# Designing a minibinder against a Hoylesella DUF3256 domain-containing protein

Target, a DUF3256 domain-containing protein from Hoylesella: MRKIWLSMPDSIIPYLNKNQRLELVDYVDLKVKPEVKNQLRETSVIDTLTTNYVSITLNKASKMQLRLLPTTNEDSILCMVRTFNGPLPESSITFYTPHWQRLESPSIDLQQFAPSLIVRPDTMSQARFDELKGKIEVITVEASLTAENDNLMLRTAVPLLSHQEKESIRLIFLQRKLNWNGITYN

Starting binder: MSRRRRRFEDDELEEDFERLFKQFKRYFKAYKNKDDLEELEEVFKTFAEAFKAIFGGDEEMLELFKEEVEDFIIEEFGDDELAERLMKYLR

Computed backbone of the complex, before any changes:
Amino acid sequence: MRKIWLSMPDSIIPYLNKNQRLELVDYVDLKVKPEVKNQLRETSVIDTLTTNYVSITLNKASKMQLRLLPTTNEDSILCMVRTFNGPLPESSITFYTPHWQRLESPSIDLQQFAPSLIVRPDTMSQARFDELKGKIEVITVEASLTAENDNLMLRTAVPLLSHQEKESIRLIFLQRKLNWNGITYN
Amino acid sequence: MSRRRRRFEDDELEEDFERLFKQFKRYFKAYKNKDDLEELEEVFKTFAEAFKAIFGGDEEMLELFKEEVEDFIIEEFGDDELAERLMKYLR
């Protein structure tokens, strides 16, 4: 992962240049908090760096995760998940070669999973479920990679509601795990 | 989509702008008919904070966002005073 991180084109994170990316990795190696002031005067922090994975908080409103995934023909593919925190977190997923060539395949539209993230619990009436679901004005999909495995975790977030309504709406949310099969997530 | 913003057509920063602005429009349209103006302002404040965190160091991007937001609020709500009030959070 370090080599891939340092070879990243500046167009991927235009406000975090190669010198700053090198500084962040140096801080990880020195076991100092790996943070820098980026070119837009926000703090960027490496949260985790392993052999196959990196997670970075880019600023107060966005993060990026990279993971190397094994393919069926013994090479690797680079998976990038970007997440923005407006009122709700929302993610995109893109794939590259380990040399930062953008891949057209796999192609995953995370929003297509949104209906599967809202499910009526067995203990809840259909009327109550319909009431709670009706309070969700916008459905967003947040995706997360992890350092521990090749899985992709999907979830949605509670809209801007009262505290009690937030707790009720969480009852109808389902986190979903997608497995990497060597070709795509399913 | 990005043809109106030619400066950013091939840049991840432009994709970030489009995604944030698209989310903003979805929220404001969804809350257009709600009786809770305080909730609408809180939504806007959150978007303003996110925009400043991503683009606040770029004066051209900041001005573009302000123009796009103002135009959207006037068009969608027909309310110049609401637009002016909300623009205070982008300062």

All structures and binding outcomes here are model predictions, and experiments might show something different.

## Mutant 1

Problem: Is predicted binding tighter or looser after changing the binder's Arg26 to Phe and Glu39 to Asp?

Solution: Looser, so the starting binder remains the incumbent, the best design so far and the basis for the next mutant. Arg26, in the binder's first helix, forms a salt bridge with target Glu90 and rests against target Val138. Phe keeps only the Val138 contact. Position 39, in the second helix, merely grazes the target either way, making the lost bridge the likelier cause.

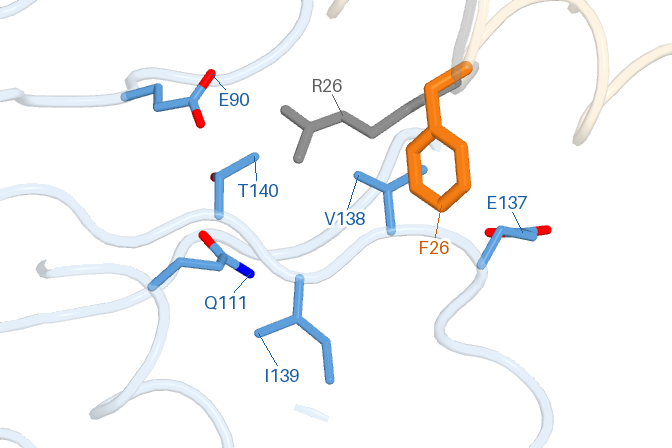
Arg26 to Phe near target Glu90 and Val138, with the old side chain gray, the new one orange and target residues blue. Dashes in these pictures mark polar contacts in a single prediction; the description keeps to bonds found in a majority of the models.

## Mutant 2

Problem: How does predicted binding shift, if at all, with Leu13 to Phe and Gln23 to Met?

Solution: It shifts upward, and both changes enter the incumbent. In the first helix, Leu13 touches target Tyr15, while Phe also reaches Pro14 and Leu40. Met23 trades Gln's contacts with target Gly86, Pro87 and the Leu88 backbone for packing against Phe84 and Glu90. Binder Glu12 and Glu15 gain salt bridges to target Arg102. Added nonpolar contact may help, but neither change can be credited alone.

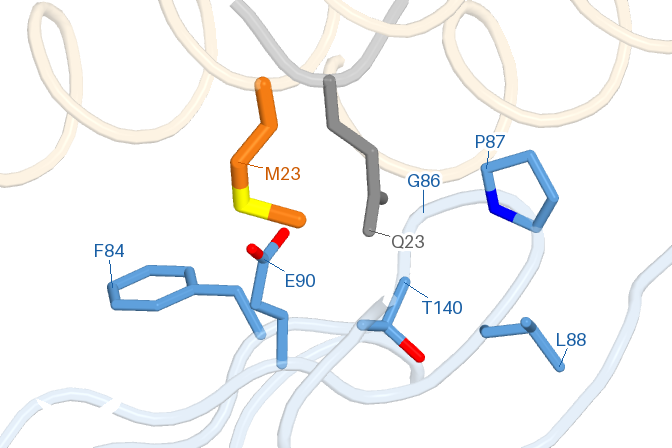
Gln23 to Met among target Phe84, Pro87, Leu88 and Glu90.

## Mutant 3

Problem: Where does a mutant with Arg19 to Glu and Tyr31 to Lys stand against the incumbent in predicted binding?

Solution: Behind it. Arg19, in the first helix, lies against target Phe84 and Ser92, which the shorter Glu hardly reaches. Further along, Lys31 gains a salt bridge with target Glu137 but gives up Tyr's contact with Leu160. The new bridge apparently cannot make up for the lost packing.

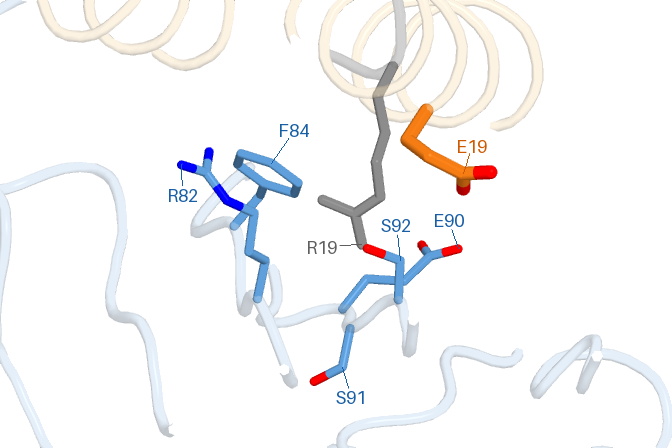
Arg19 to Glu beside target Arg82, Phe84 and Ser92.

## Mutant 4

Problem: Do Arg26 to Ile and Tyr31 to Thr strengthen the binder's predicted hold on the target?

Solution: No, it gets much weaker. Ile26 retains contact with target Val138 but cannot pair with Glu90. The small Thr31 loses target Glu137 and only brushes Leu160. The binder also shifts on the target, perhaps because two neighbouring supports go at once.

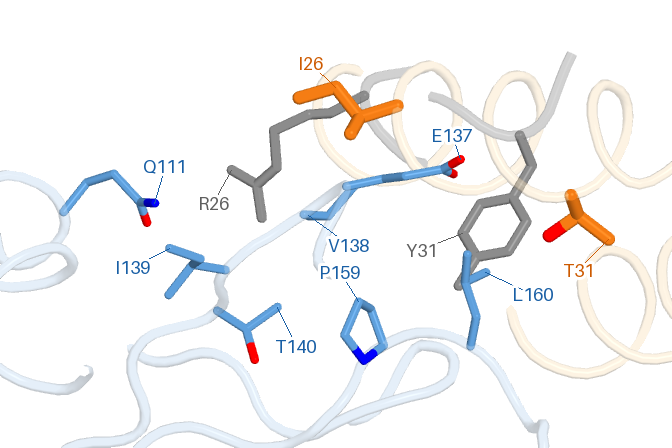
Arg26 to Ile and Tyr31 to Thr near target Glu137, Val138 and Leu160.

## Mutant 5

Problem: Tighter or looser predicted binding after Phe13 to Tyr and Arg26 to Leu?

Solution: Far looser. Tyr13 loses Phe's contacts with target Pro14, Tyr15 and Leu40, possibly because its hydroxyl suits that largely nonpolar patch poorly. Leu26 drops the bridge to target Glu90 and scarcely meets Val138. Either loss could contribute.

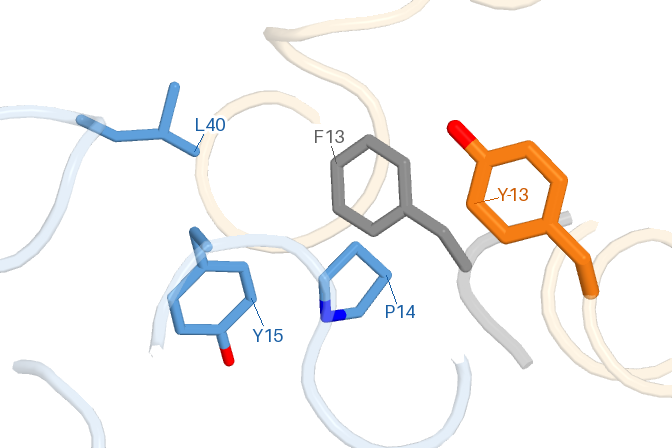
Phe13 to Tyr beside target Pro14, Tyr15 and Leu40.

## Mutant 6

Problem: Which way, if any, does predicted binding shift with Glu15 to Trp and Arg26 to Val?

Solution: Sharply downward. Trp15, in the first helix, touches target Ser92 in place of Glu's salt bridge with Arg102. Val26 keeps target Val138 but loses Glu90. Binder Arg19 picks up a bridge to Glu90, which apparently does not compensate.

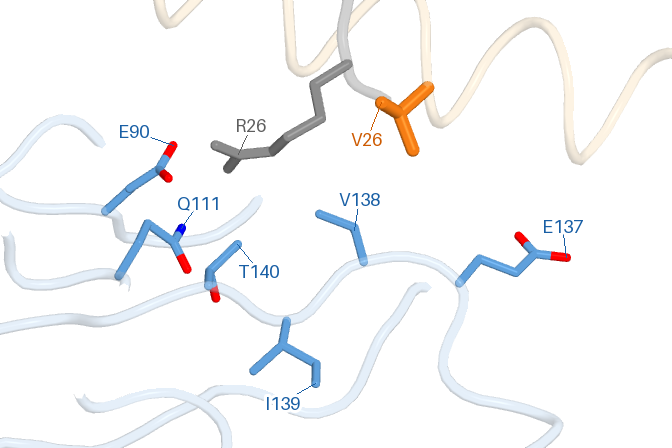
Arg26 to Val near target Glu90 and Val138.

## Mutant 7

Problem: Where does Tyr27 to Lys place the binder relative to the incumbent in predicted binding?

Solution: Behind it. Tyr27, in the first helix, sits against target Pro87, Val138 and Thr140. Lys keeps Pro87 and Val138, loses Thr140, and adds a salt bridge to Glu90 and a hydrogen bond to the Leu88 backbone. Since this is the only change, the site seems to prefer a broad ring to extra polar bonds.

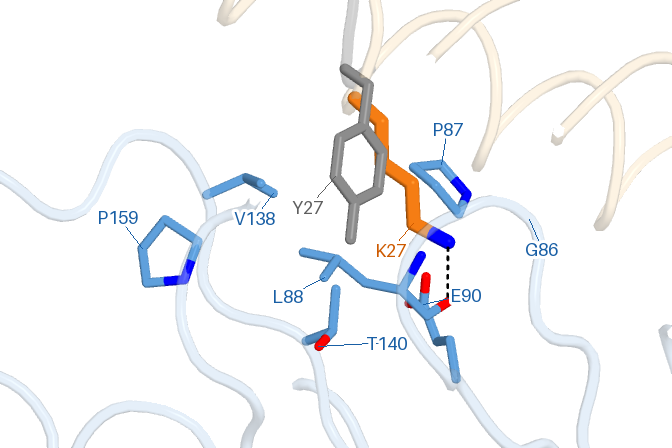
Tyr27 to Lys among target Pro87, Leu88, Glu90, Val138 and Thr140.

## Mutant 8

Problem: Are Glu15 to Gln and Asp58 to Ile predicted to strengthen binding?

Solution: No, they are predicted to weaken it. Gln15 reduces the salt bridge with target Arg102 to a neutral hydrogen bond. Position 58, in a binder loop, only skims target Leu40 as either Asp or Ile. The missing charge at 15 is a plausible cause, though it is not isolated.

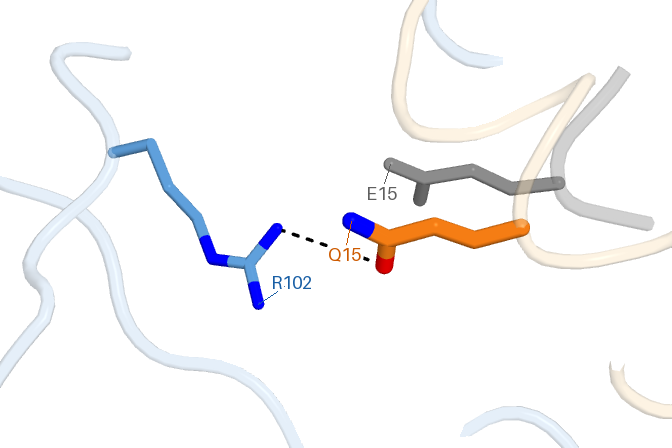
Glu15 to Gln beside target Arg102.

## Mutant 9

Problem: Is binding expected to be tighter or looser after Ala30 to Asn and Glu42 to Tyr?

Solution: Looser. Position 30, in the first helix, stays at the fringe of target Glu137 and Val138, and position 42, in the second, still touches target Leu160. These contacts do not explain the result. Asn is less favourable in helices than Ala, which may matter.

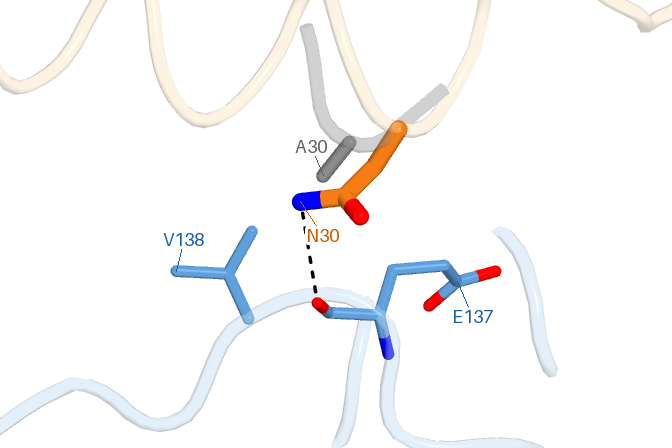
Ala30 to Asn near target Glu137 and Val138.

## Mutant 10

Problem: How does predicted binding shift, if at all, with Glu12 to Met and Ile54 to Met?

Solution: It hardly shifts, and the incumbent stays. Glu12, in the first helix, has salt bridges to target Arg82 and Arg102 and a hydrogen bond to Tyr96. Met gives these up, lying against Ile12, Pro14 and Arg82 of the target and bonding backbone to backbone with Ser11. In the second helix, Met54 keeps Ile's contacts with target Ala61 and Phe84. Packing may offset the lost polar bonds.

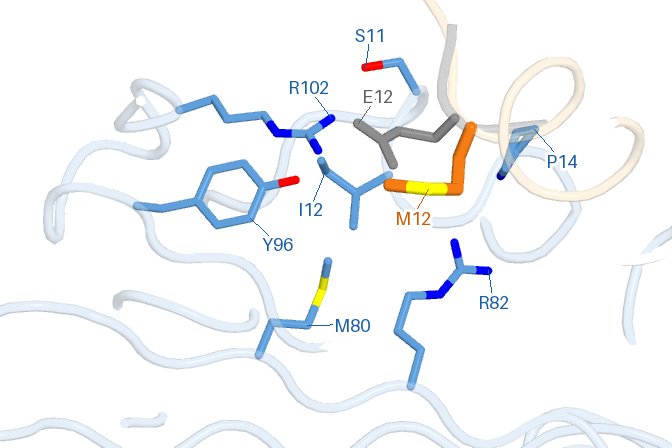
Glu12 to Met among target Ser11, Ile12, Pro14, Arg82, Tyr96 and Arg102.

## Mutant 11

Problem: In predicted binding, where does the Ala50 to Leu mutant stand against the incumbent?

Solution: Behind it. Ala50, in the second helix, makes only glancing contact with target Ala61 and Asn85, whereas Leu presses against Ala61 and Phe84. Binder Glu12 and Phe13 lose some contacts, so the extra bulk may disturb the fit elsewhere.

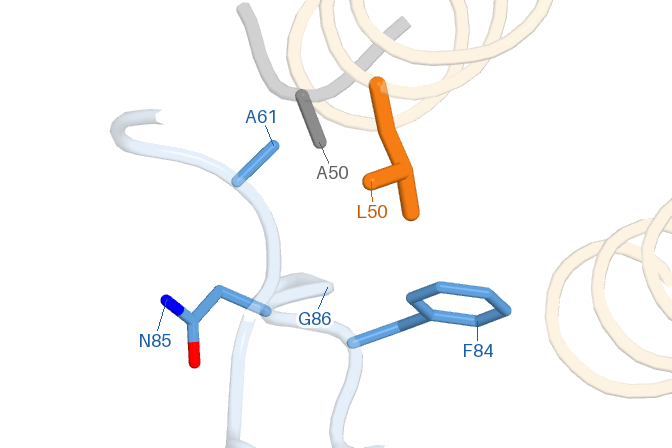
Ala50 to Leu beside target Ala61, Phe84 and Asn85.

## Mutant 12

Problem: Do Glu15 to Gly and Lys34 to Tyr strengthen the predicted hold on the target?

Solution: No, it weakens. Glu15 pairs with target Arg102, and Lys34, late in the first helix, pairs with target Glu137. Neither replacement keeps a lasting contact. Both lost bridges could matter, and Gly may also destabilize the helix.

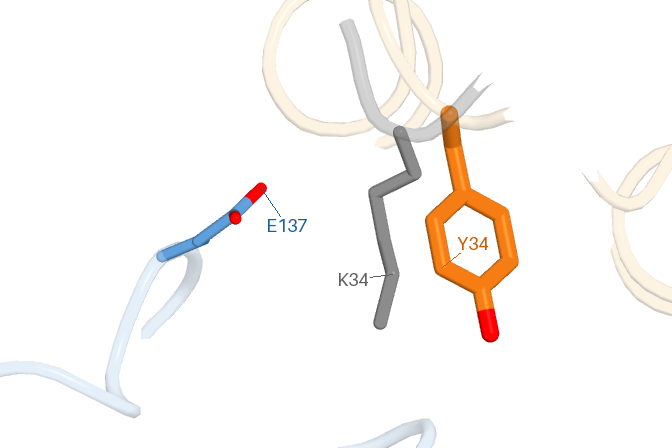
Lys34 to Tyr near target Glu137.

## Mutant 13

Problem: Tighter or looser predicted binding after Asp58 to Gln?

Solution: Tighter, and Gln58 joins the incumbent. This loop residue goes from grazing target Leu40 to grazing Pro14, which explains little. Elsewhere, binder Asp16, Val43 and Ala53 gain contacts with target Arg82, Pro87 and Asn59, respectively, while Phe13 loses target Tyr15 and Leu40. Some of these shifts also occur in mutants predicted to be weaker, so the cause remains unclear.

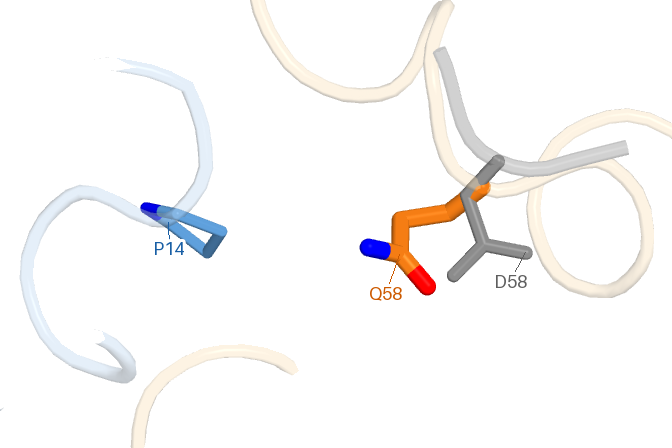
Asp58 to Gln near target Pro14, with the old binder laid onto the new pose.

## Mutant 14

Problem: Which way, if any, does predicted binding shift with Tyr27 to Phe and Gly57 to Leu?

Solution: Upward, and both changes carry forward. Phe27 loses Tyr's hydrogen bond to the target Leu88 backbone but nestles against Pro87, Leu88, Val138 and Thr140. In the loop, Gly57 hardly meets target Leu40, while Leu reaches Tyr15, Gln39 and Leu40. Each change plausibly buries more nonpolar surface, though their shares are unknown.

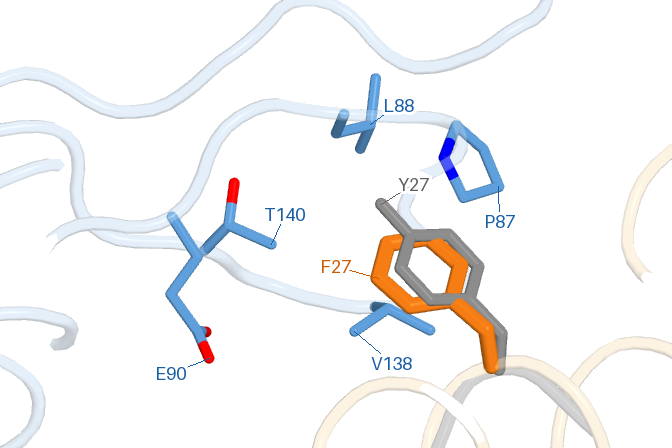
Tyr27 to Phe among target Pro87, Leu88, Val138 and Thr140.

## Mutant 15

Problem: Where do Asp11 to Arg and Phe13 to Leu leave predicted binding relative to the incumbent?

Solution: Ahead, making this the new incumbent. Asp11, early in the first helix, has no regular partner. Arg forms a salt bridge with target Glu104 and lies along Arg102 despite their like charges. Phe13 by now only brushes target Ser11, whereas Leu fits against Ser11 and Pro14. The best size at 13 may depend on its surroundings, though Arg11 could account for the gain.

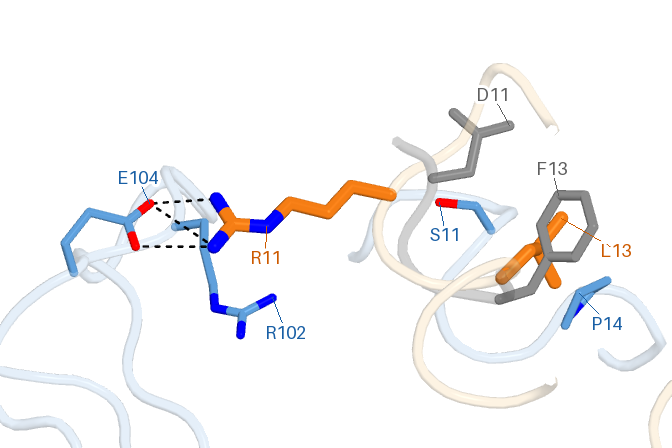
Asp11 to Arg and Phe13 to Leu near target Ser11, Pro14, Arg102 and Glu104.

## Mutant 16

Problem: Are Leu13 to Ile and Arg26 to Lys predicted to strengthen binding?

Solution: No, predicted binding stays roughly where it was, and the incumbent is kept. Ile13 preserves the contacts with target Ser11 and Pro14. Lys26, like Arg, bridges to target Glu90 and hydrogen bonds to the Ile139 backbone, and it also touches Val138. Conserved chemistry probably explains the tie.

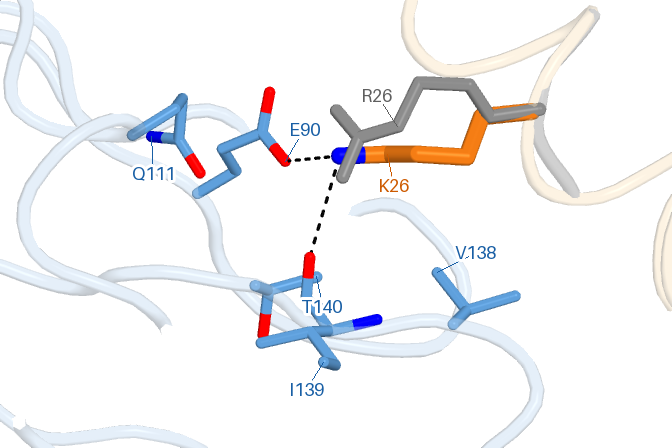
Arg26 to Lys near target Glu90, Val138 and Ile139.

## Mutant 17

Problem: Tighter or looser predicted binding after Asp10 to Asn and Arg26 to Asn?

Solution: Looser, so neither change is kept. Position 10, in a loop, hydrogen bonds to target Ser11 either way, with Asn using its backbone. Asn26 touches target Val138 but loses Glu90 and Ile139, suggesting that polarity cannot replace length and positive charge here.

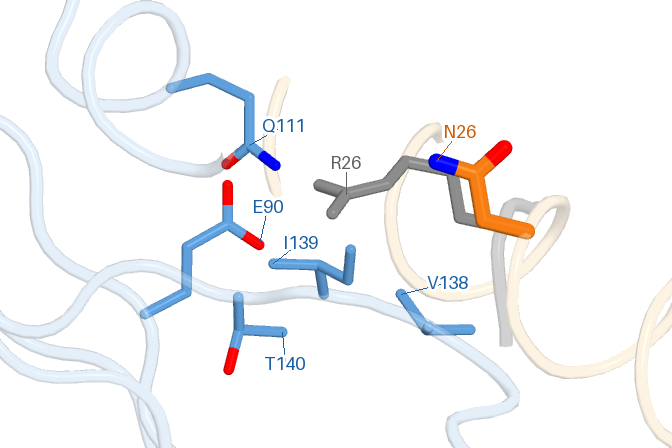
Arg26 to Asn near target Glu90, Val138 and Ile139.

## What this target wants from a binder

The best design overall is mutant 15: MSRRRRRFEDRELEEDFERLFKMFKRFFKAYKNKDDLEELEEVFKTFAEAFKAIFGLQEEMLELFKEEVEDFIIEEFGDDELAERLMKYLR

It carries Arg11, Met23, Phe27, Leu57 and Gln58, with position 13 back at Leu. Its modelled interface is confident, and its predicted binding is far better than the starting binder's.

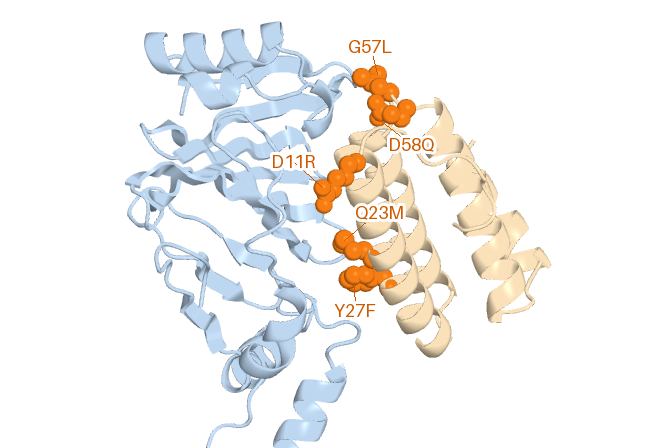
The final complex, with the target pale blue, the binder pale orange and side chains that differ from the start as orange spheres.

The predictions favor a nonpolar centre: binder Leu20, Met23 and Ile54 against target Phe84, and binder Phe27, Val43 and Phe47 around target Pro87. Position 27 suits an aromatic ring. Binder Leu13 and Leu57 cover the target patch running from Ser11 and Pro14 to Tyr15 and Leu40, with Gln58 alongside.

Around this centre, they favor complementary charges. Binder position 26 suits Arg or Lys facing target Glu90. Every mutant with a neutral residue there is predicted to be weaker, although each has a second change. With the same caveat, the predictions favor binder Glu15 facing target Arg102, Lys34 facing Glu137 and Arg11 facing Glu104, along with Arg19 and Tyr31 for packing. Position 12 appears more tolerant, accepting Met.

The clearest things to avoid, each tested alone, are Lys at binder position 27 and the added bulk of Leu at 50. Both make new contacts, yet both lower predicted binding.